Q: How can a small protein grip a site where oily side chains, which favor burial, lie among polar ones that need water or a partner? The target is a globin domain-containing protein from Actinomycetes, and the binder is an 87-residue minibinder.

Target: MDKQILEESLASVGLPDDGLTVRFYEILFERYPDVEPMFQRDNKVQAAMLRTAIVSVIDNLDDGEWLTTNLESLGQRHAAMGVTAPMYEAVGECMIAAMTEIGGDAWTPAMTREWGEALSAVSALMLAGYPHT

Starting binder: SNYDFDAAFARFASLAERALRAKEAIKSGRGDRAELEREFERLYREAEELSERIYDEAEKAYRENGRVEVDILDFLYMHLANGALGN

Computed backbone of the complex, before any changes:
């Protein structure tokens, strides 16, 4: 995972703008309509909150203890609310698609690879928090 | 069962933003350190308590209704913001 590439990619998508989050939800519900009940319509506050969450993960990518503690705990909460493993894959796919579209010519294949790796690592840590049935 | 999640998340975002600003001011040596530390502690405690209530109400809603009328990404933000405030 290359933290610098992740940070550069966020700059390329034009960032305090709600456009990323609006486009993310449009793609998600087009490709995976069955997940719509898990998500509410976003707004400017929710868009800013999502950006801050993404930045927080990136800022802590080199702190494995922080990532493990926080993401496993978040996974436990998601499991209690009915979030399933395929939903993490769907969210990651659609987030990258939205960033790719908004980034346009500034978006590179390296950015796609690094975001794919980061989102997979986040998902794996969250799923490690899931209880065994 | 009639918990207002939209209002709760808006209040949490306000608390977290103010707490992060106080934490940044302390790290930068700006302002009255003792006053900022008291303000940070108050805001952090309120944000943490509110986040626990939001999680509890969401789990209750899931148990009662089989789903939660809350955006999953709001929970991601809230959880990570609490972690950043505590780090």
């Amino acid at each position: 995972m290359d933290k610098q590439i992740l940070e550069e990619s966020l700059a390329s998508v034009g960032l305090p703008d709600d456009g990323l989050t609006v486009r993310f939800y449009e793609i998600l519900f087009e490709r995976y309509p069955d997940v719509e009940p898990m998500f509410q319509r976003d707004n400017k506050v929710q868009a800013a909150m999502l950006r801050t969450a993404i930045v927080s993960v990136i800022d802590n990518l080199d702190d494995g203890e922080w990532l493990t503690t926080n993401l496993e705990s978040l996974g436990q909460r998601h499991a209690a609310m009915g979030v399933t493993a395929p939903m993490y894959e769907a969210v990651g796919e659609c987030m990258i698609a939205a960033m790719t579209e908004i980034g346009g010519d500034a978006w590179t294949p390296a950015m796609t690879r690094e975001w794919g790796e980061a989102l997979s690592a986040v998902s794996a840590l969250m799923l490690a928090g899931y209880p065994h049935t | 069962s009639n918990y207002d999640f939209d209002a709760a998340f808006a209040r949490f975002a306000s608390l977290a933003e103010r707490a992060l600003r106080a934490k940044e001011a302390i790290k930068s040596g700006r302002g009255d350190r003792a006053e900022l530390e008291r303000e940070f502690e108050r805001l952090y405690r309120e944000a943490e308590e509110l986040s626990e209530r939001i999680y509890d109400e969401a789990e209750k809603a899931y148990r009662e209704n089989g789903r939660v009328e809350v955006d999953i990404l709001d929970f991601l933000y809230m959880h990570l913001a609490n972690g950043a405030l505590g780090n």

A: It has to suit both chemistries at once. All structures and binding outcomes here are computed, not measured. The starting binder has no dependable pose, so its contacts are unknown. It is the first working design, the running best on which each step is built and against which it is judged.

Q: What happens with serine in place of the binder's Ala13, asparagine in place of Leu73 and arginine in place of Leu80?

A: The calculation disfavors them, and the pose stays uncertain. Losing two leucines from the binder's third helix may remove useful oily surface, but no contacts confirm that.

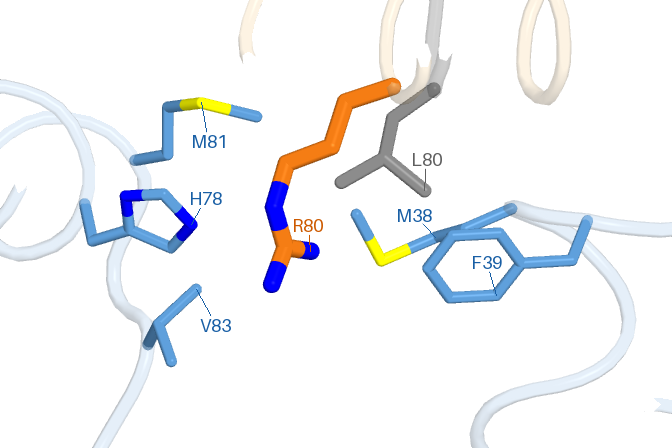
Arginine in place of Leu80 near target Phe39, His78 and Met81, with the old binder laid onto the new pose; old side chains are gray, new ones orange and target residues blue. Only one of the repeated predictions is pictured each time, with dashes for its possible hydrogen bonds; only those that persist from model to model count as bonds in the text.

Q: And glutamine in place of Asn87, at the binder's tip?

A: It scores level with the working design and is not kept. The amide merely reaches farther, and no clear pose emerges.

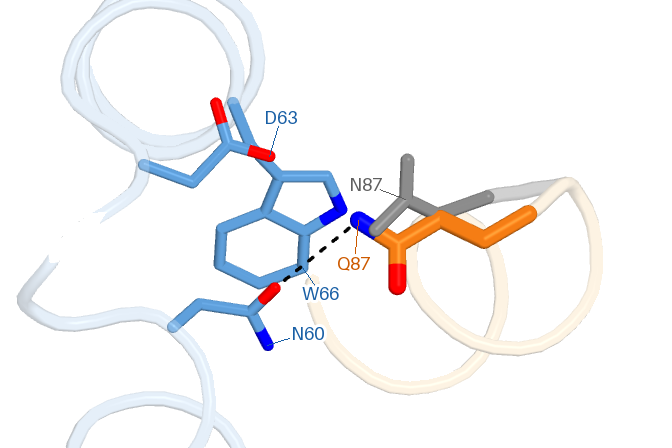
Glutamine in place of Asn87, with target Asn60, Asp63 and Trp66.

Q: What about arginine in place of Glu52 and leucine in place of Glu59, in the binder's second helix, with glutamate in place of Asp71 in the following loop?

A: This scores below the working design. The helix loses two acids, but without a reliable pose the cause is unclear.

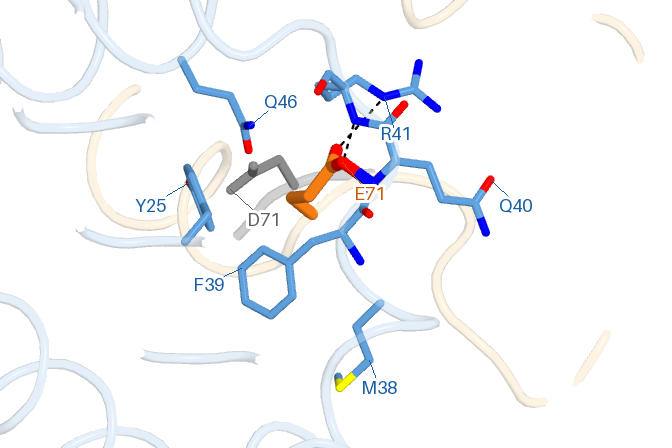
Glutamate in place of Asp71, with target Tyr25, Phe39 and Gln40.

Q: Suppose glutamate in place of the binder's Asp71 comes with arginine in place of Leu20 and isoleucine in place of His79.

A: That set is disfavored, and its placement is unresolved. Both steps containing Glu71 change other residues too, so it cannot be singled out.

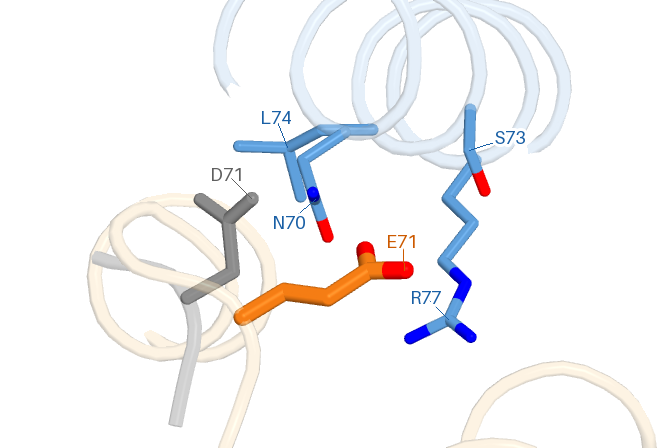
Glutamate in place of Asp71 near target Asn70, Ser73 and Arg77, with the old binder laid onto the new pose.

Q: How does the binder fare with threonine in place of Glu59, alanine in place of Val68 and leucine in place of Ala84?

A: It scores below the starting sequence, which remains the working design. There are no trustworthy contacts to explain why.

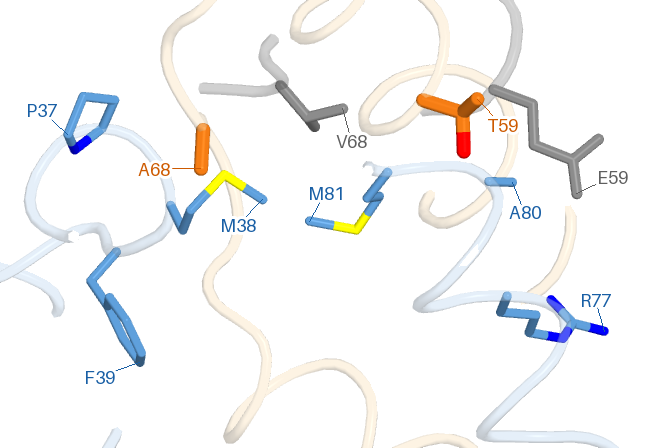
Alanine in place of Val68 and threonine in place of Glu59, with target Met38, Arg77 and Met81.

Q: What of proline in place of Val68 and glycine in place of Glu69, both in the binder's loop, with isoleucine in place of Leu80?

A: The calculation strongly favors this, and it becomes the working design. A credible pose appears: Pro68 rests on target Met38, the Gly69 backbone hydrogen-bonds to target Gln40, and Ile80 lies against target Val57 and Trp66. Rigid proline beside flexible glycine may shape a turn that fits the site, though this step cannot apportion credit.

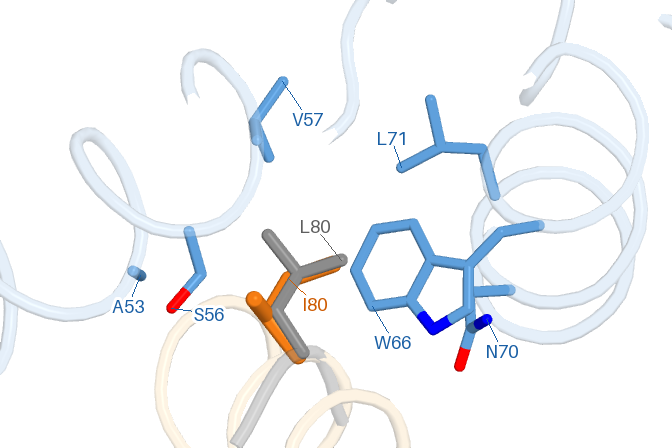
Isoleucine in place of Leu80, with target Ala53, Val57 and Trp66.

Q: Next come phenylalanine in place of Tyr62, asparagine in place of Ile80 and serine in place of Ala84. Tyr62 lies on target Met38, Met81 and Gly82, Ile80 on target Val57 and Trp66, and Ala84 grazes that tryptophan.

A: The variant scores below the working design. Phe62 keeps its partners, but Asn80 trades its oily neighbors for target Ser56. Ser84 makes only glancing contacts, and binder Asn87 leaves target Trp66. A polar amide at a hydrophobic patch is a plausible cause, though not an isolated one.

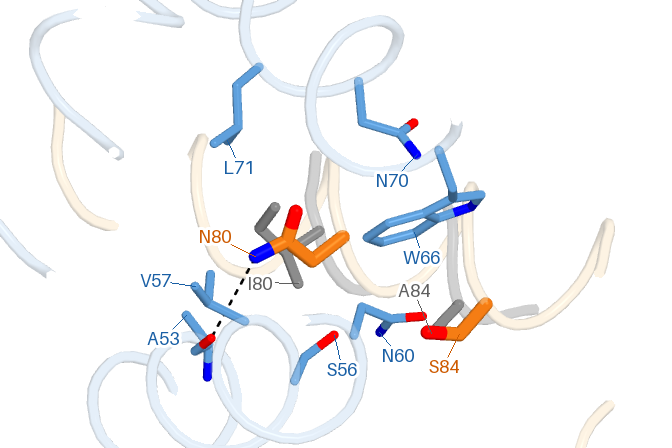
Asparagine in place of Ile80 and serine in place of Ala84, with target Ser56, Val57 and Trp66.

Q: Binder Asp71 hydrogen-bonds to the target's Tyr25 and Gln40 backbone, and packs against its Tyr25 and Phe39. What does asparagine in place of Asp71 do?

A: It is heavily disfavored, and the pose becomes uncertain. The shape is nearly identical, but the charge is gone and one accepting oxygen becomes a donating nitrogen. This spot probably needs a carboxylate to accept both bonds.

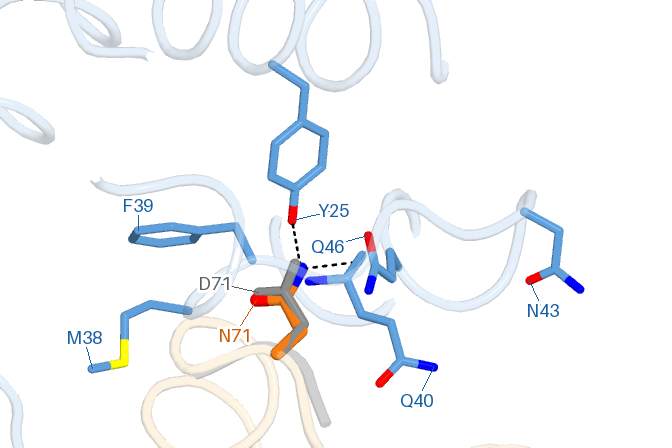
Asparagine in place of Asp71, with target Tyr25, Phe39 and Gln40.

Q: And glutamate in place of Ala10, a residue of the binder's first helix with no consistent target contact?

A: It scores below the working design. Glu10 reaches target Val45, and binder Asp74 gains a hydrogen bond to target Gln46. Binder Ile72 moves from target Phe39 to His78, while binder Ile80 loses target Trp66. A charge beside oily valine may nudge the binder out of its seat.

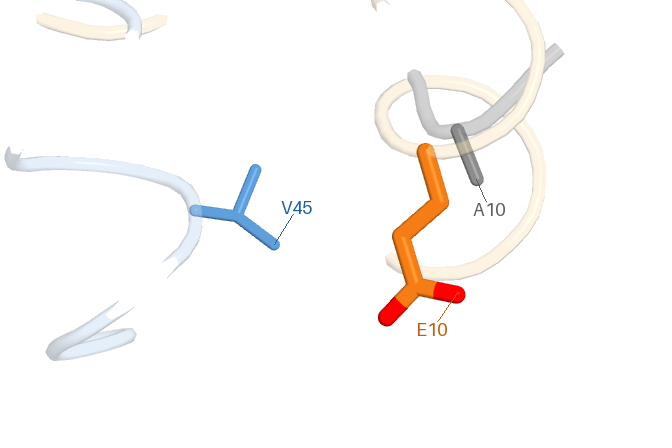
Glutamate in place of Ala10, with target Val45.

Q: What about asparagine in place of Gly69, whose backbone bonds to target Gln40?

A: The calculation disfavors it sharply, and no dependable pose survives. Asparagine has the same backbone bonding groups, so the likelier problem is crowding or a turn that needs glycine's freedom.

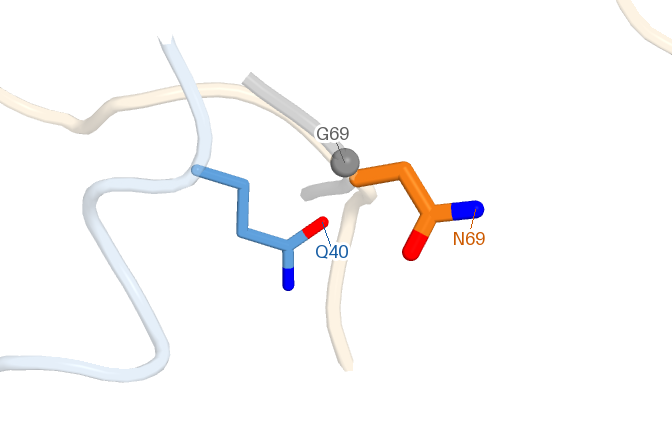
Asparagine in place of Gly69, with target Gln40.

Q: Take isoleucine in place of Phe9, tyrosine in place of Phe75 and isoleucine in place of Leu76. In order, the old residues brush target Met49, lie on target Met81, and sit against target Ala53 and Leu74.

A: Together they score far below the working design, with no clear pose. A buried hydroxyl at binder position 75 or poorer packing around position 9 could be responsible, but the effects are entangled.

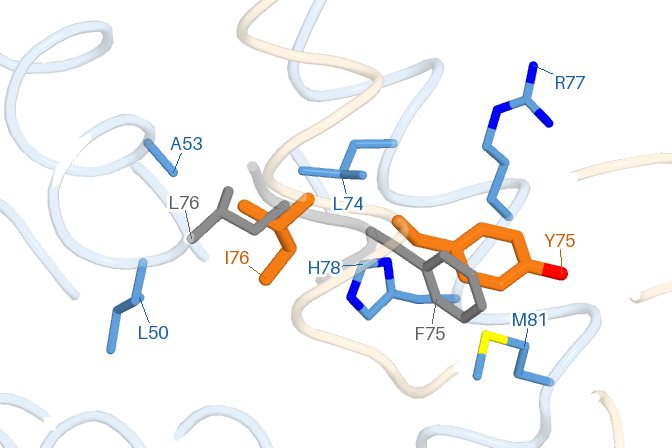
Tyrosine in place of Phe75 and isoleucine in place of Leu76, with target Ala53, Leu74 and Met81.

Q: How about tyrosine in place of Pro68, which rests on target Met38?

A: That is strongly disfavored, and the placement turns unreliable. Tyrosine adds bulk and releases the backbone constraint of proline's ring, and either could upset the loop.

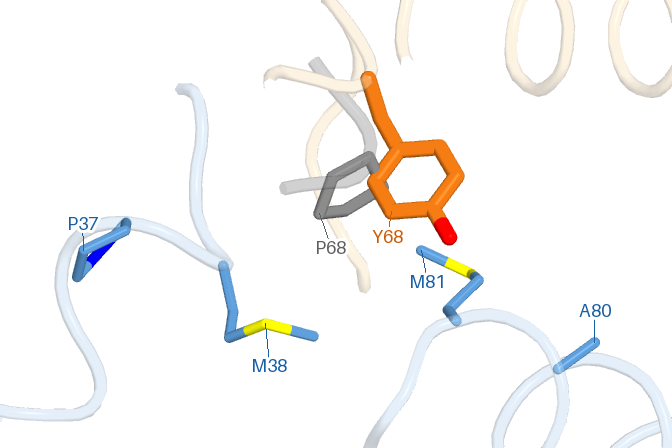
Tyrosine in place of Pro68, with target Pro37, Met38 and Met81.

Q: What does isoleucine in place of Leu76 do alone, given leucine's contacts with target Ala53 and Leu74?

A: It scores about the same and is not kept. Ile76 holds target Leu74 and exchanges Ala53 for His78. Binder Phe75 gains neighbors, while binder Tyr55, Leu73 and Ile80 lose some, so the shifts may cancel. The earlier large drop therefore probably involves binder Ile9 or Tyr75.

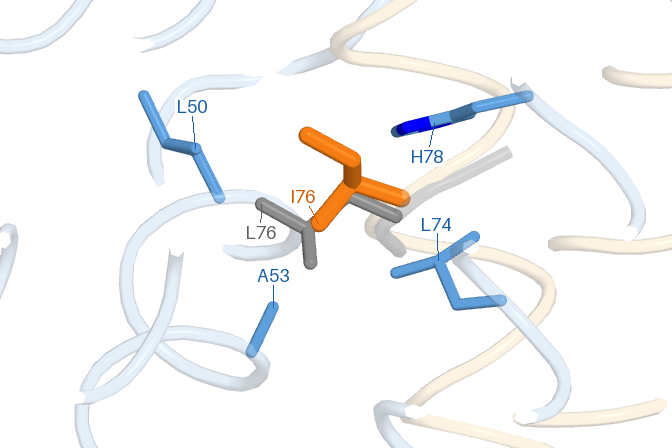
Isoleucine in place of Leu76, with target Ala53, Leu74 and His78.

Q: Consider phenylalanine in place of Tyr62, tyrosine in place of Asp74 and phenylalanine in place of Tyr77. Tyr62 covers target Met38, Met81 and Gly82, Asp74 skims target Asn43, and Tyr77 meets target Met49.

A: This falls far below the working design. Tyr74 spreads over target Asn43, Lys44 and Val45, bonding to the lysine's backbone, and Phe77 adds target Leu50 and Ala53. However, Phe62 loses target Met38, binder Tyr55 leaves target Met81, and binder His79 loses its hydrogen bond to target Ser73. New contacts on one side may come at the expense of fit elsewhere.

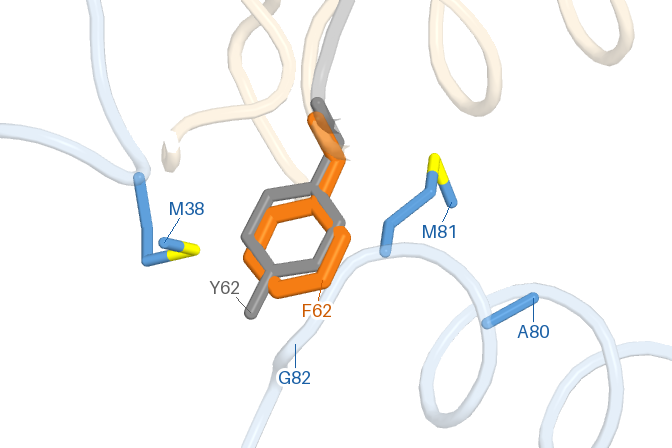
Phenylalanine in place of Tyr62, with target Met38, Met81 and Gly82.

Q: And valine in place of Pro68, returning the starting residue to the position beside target Met38?

A: The calculation disfavors it heavily, and the pose is again uncertain. Valine is compact and oily, so bulk alone cannot explain both substitutions of this proline. Its backbone constraint is probably what matters.

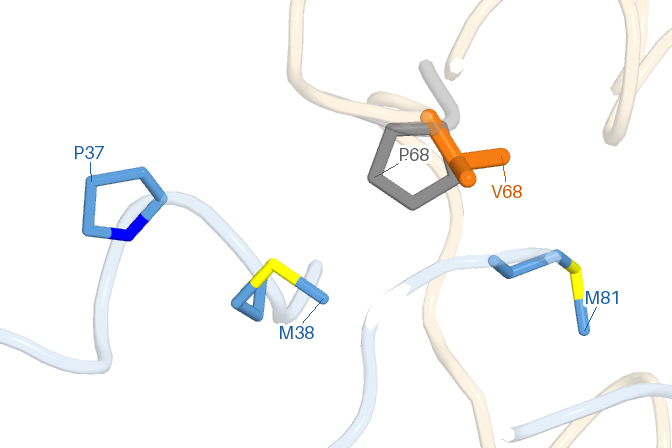
Valine in place of Pro68, with target Pro37, Met38 and Met81.

Q: What about phenylalanine in place of Val70, valine in place of Phe75 and lysine in place of Tyr77? The old residues respectively graze target Met38 and Gln40, cover target Met81, and meet target Met49.

A: The combination scores far below the working design. Phe70 makes only light contacts, Val75 keeps target Met81, and Lys77 lies by target Met49 and Leu50. Among other shifts, binder Gly69 loses its hydrogen bond and binder Ile80 leaves target Trp66. A charge among oily residues may be costly, as may shrinking position 75.

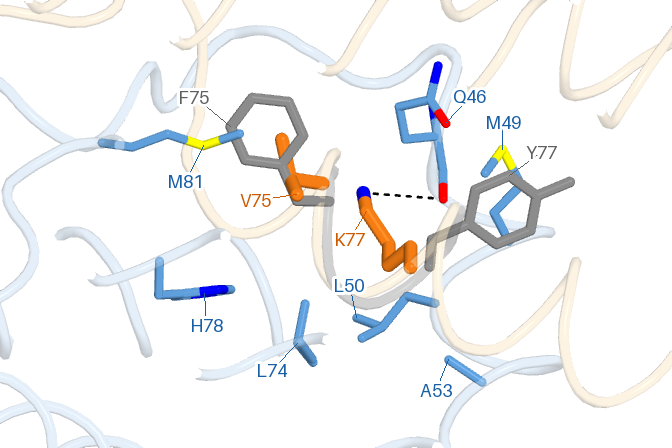
Lysine in place of Tyr77 and valine in place of Phe75, with target Met49, Leu50 and Met81.

Q: In the binder's third helix, the Gly83 backbone hydrogen-bonds to target Trp66. What happens with alanine in place of Gly83?

A: It is favored by the calculation and joins the working design. Ala83 packs against target Trp66 and Asn70, although the hydrogen bond goes, as do binder Tyr55's contact with target Met81 and binder His79's with target Asn70. The methyl group probably fills a small gap, and alanine also suits a helix better than glycine.

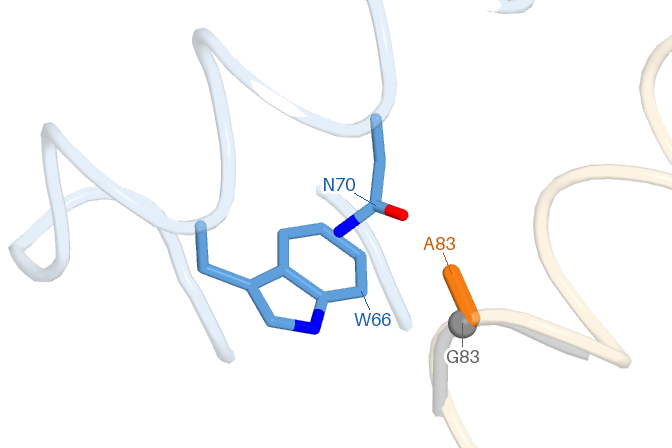
Alanine in place of Gly83, with target Trp66 and Asn70.

Q: Now take valine in place of Arg67, leucine in place of Phe75 and phenylalanine in place of Leu76. Arg67 forms a salt bridge with target Glu36 and touches Pro37, Phe75 lies on target Met81, and Leu76 on target Leu74.

A: These score above the working design and are all carried forward. Val67 keeps target Pro37 without the salt bridge, Leu75 keeps target Met81, and Phe76 settles among target Leu50, Ala53, Ile54 and Val57. Binder Asp6 bonds to the target's Asn43 backbone, binder Tyr55 regains target Met81, and binder Tyr77 reaches target Val45, while Gly69's bond disappears. Fuller hydrophobic packing by Phe76 is a reasonable explanation, but no variant tests it alone.

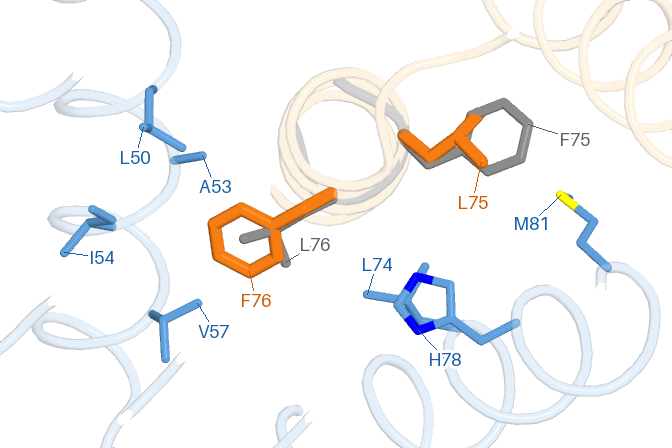
Phenylalanine in place of Leu76 and leucine in place of Phe75, with target Leu50, Ile54, Val57 and Met81.

Q: And threonine in place of Tyr77, which now spans target Val45, Met49 and Ala53?

A: The calculation disfavors it. Thr77 keeps target Val45 and Met49 but swaps Ala53 for Leu50. Binder Phe12 and Tyr55 gain contacts, while binder Ala13, Ala58 and Val67 lose theirs. The short side chain probably covers this patch less well, letting the binder shift.

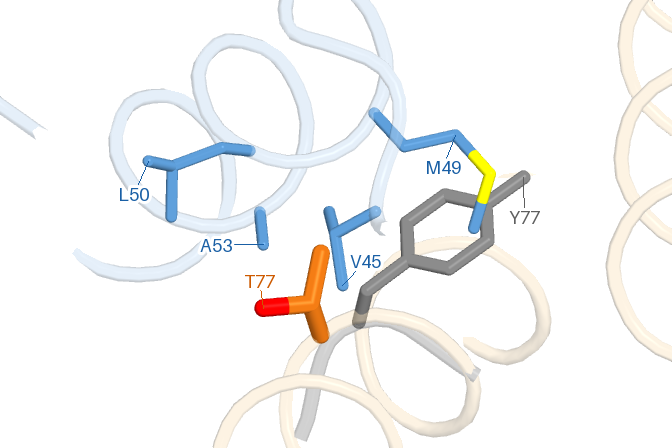
Threonine in place of Tyr77, with target Val45, Met49, Leu50 and Ala53.

Q: Which design comes out best overall?

A: The one carrying Val67, Pro68, Gly69, Leu75, Phe76, Ile80 and Ala83. It scores far above the start and has a confidently predicted interface.

Its sequence: SNYDFDAAFARFASLAERALRAKEAIKSGRGDRAELEREFERLYREAEELSERIYDEAEKAYRENGVPGVDILDLFYMHIANAALGN

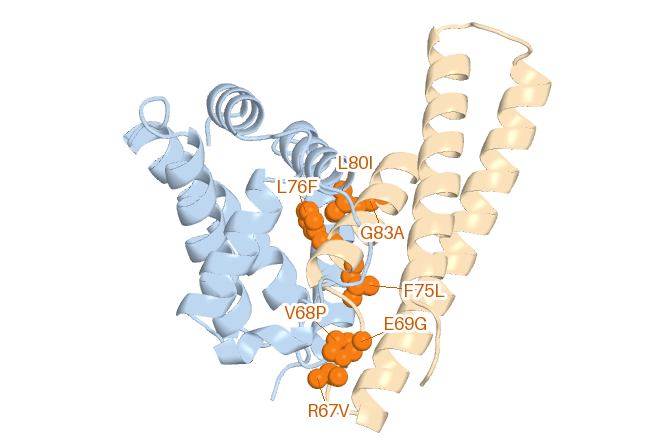
The whole final complex, with the target pale blue, the binder pale orange and side chains that differ from the start as orange spheres.

Q: What does this target want from a binder?

A: The predictions favor a precisely shaped loop leading into a largely hydrophobic helix. The clearest preferences are binder Pro68 against target Met38, glycine at 69, and the Asp71 carboxylate at target Tyr25.

Along the helix, the favored design puts binder Ile72 and Leu73 around target Phe39, Leu75 on target Met81, Phe76 and Ile80 by target Ala53 and Val57, the Tyr77 ring over target Met49, and small Ala83 against target Trp66. Binder His79 hydrogen-bonds to target Ser73, and binder Glu52 and Glu59 form salt bridges with target Arg77, though none of these three is tested alone.

The predictions argue against replacing the loop's proline or glycine, neutralizing Asp71, shrinking Tyr77 to threonine or putting an acid beside target Val45. Less certainly, they discourage polar or charged side chains at binder positions 75 and 80. Extra contacts alone do not ensure better predicted binding, especially when established packing is lost.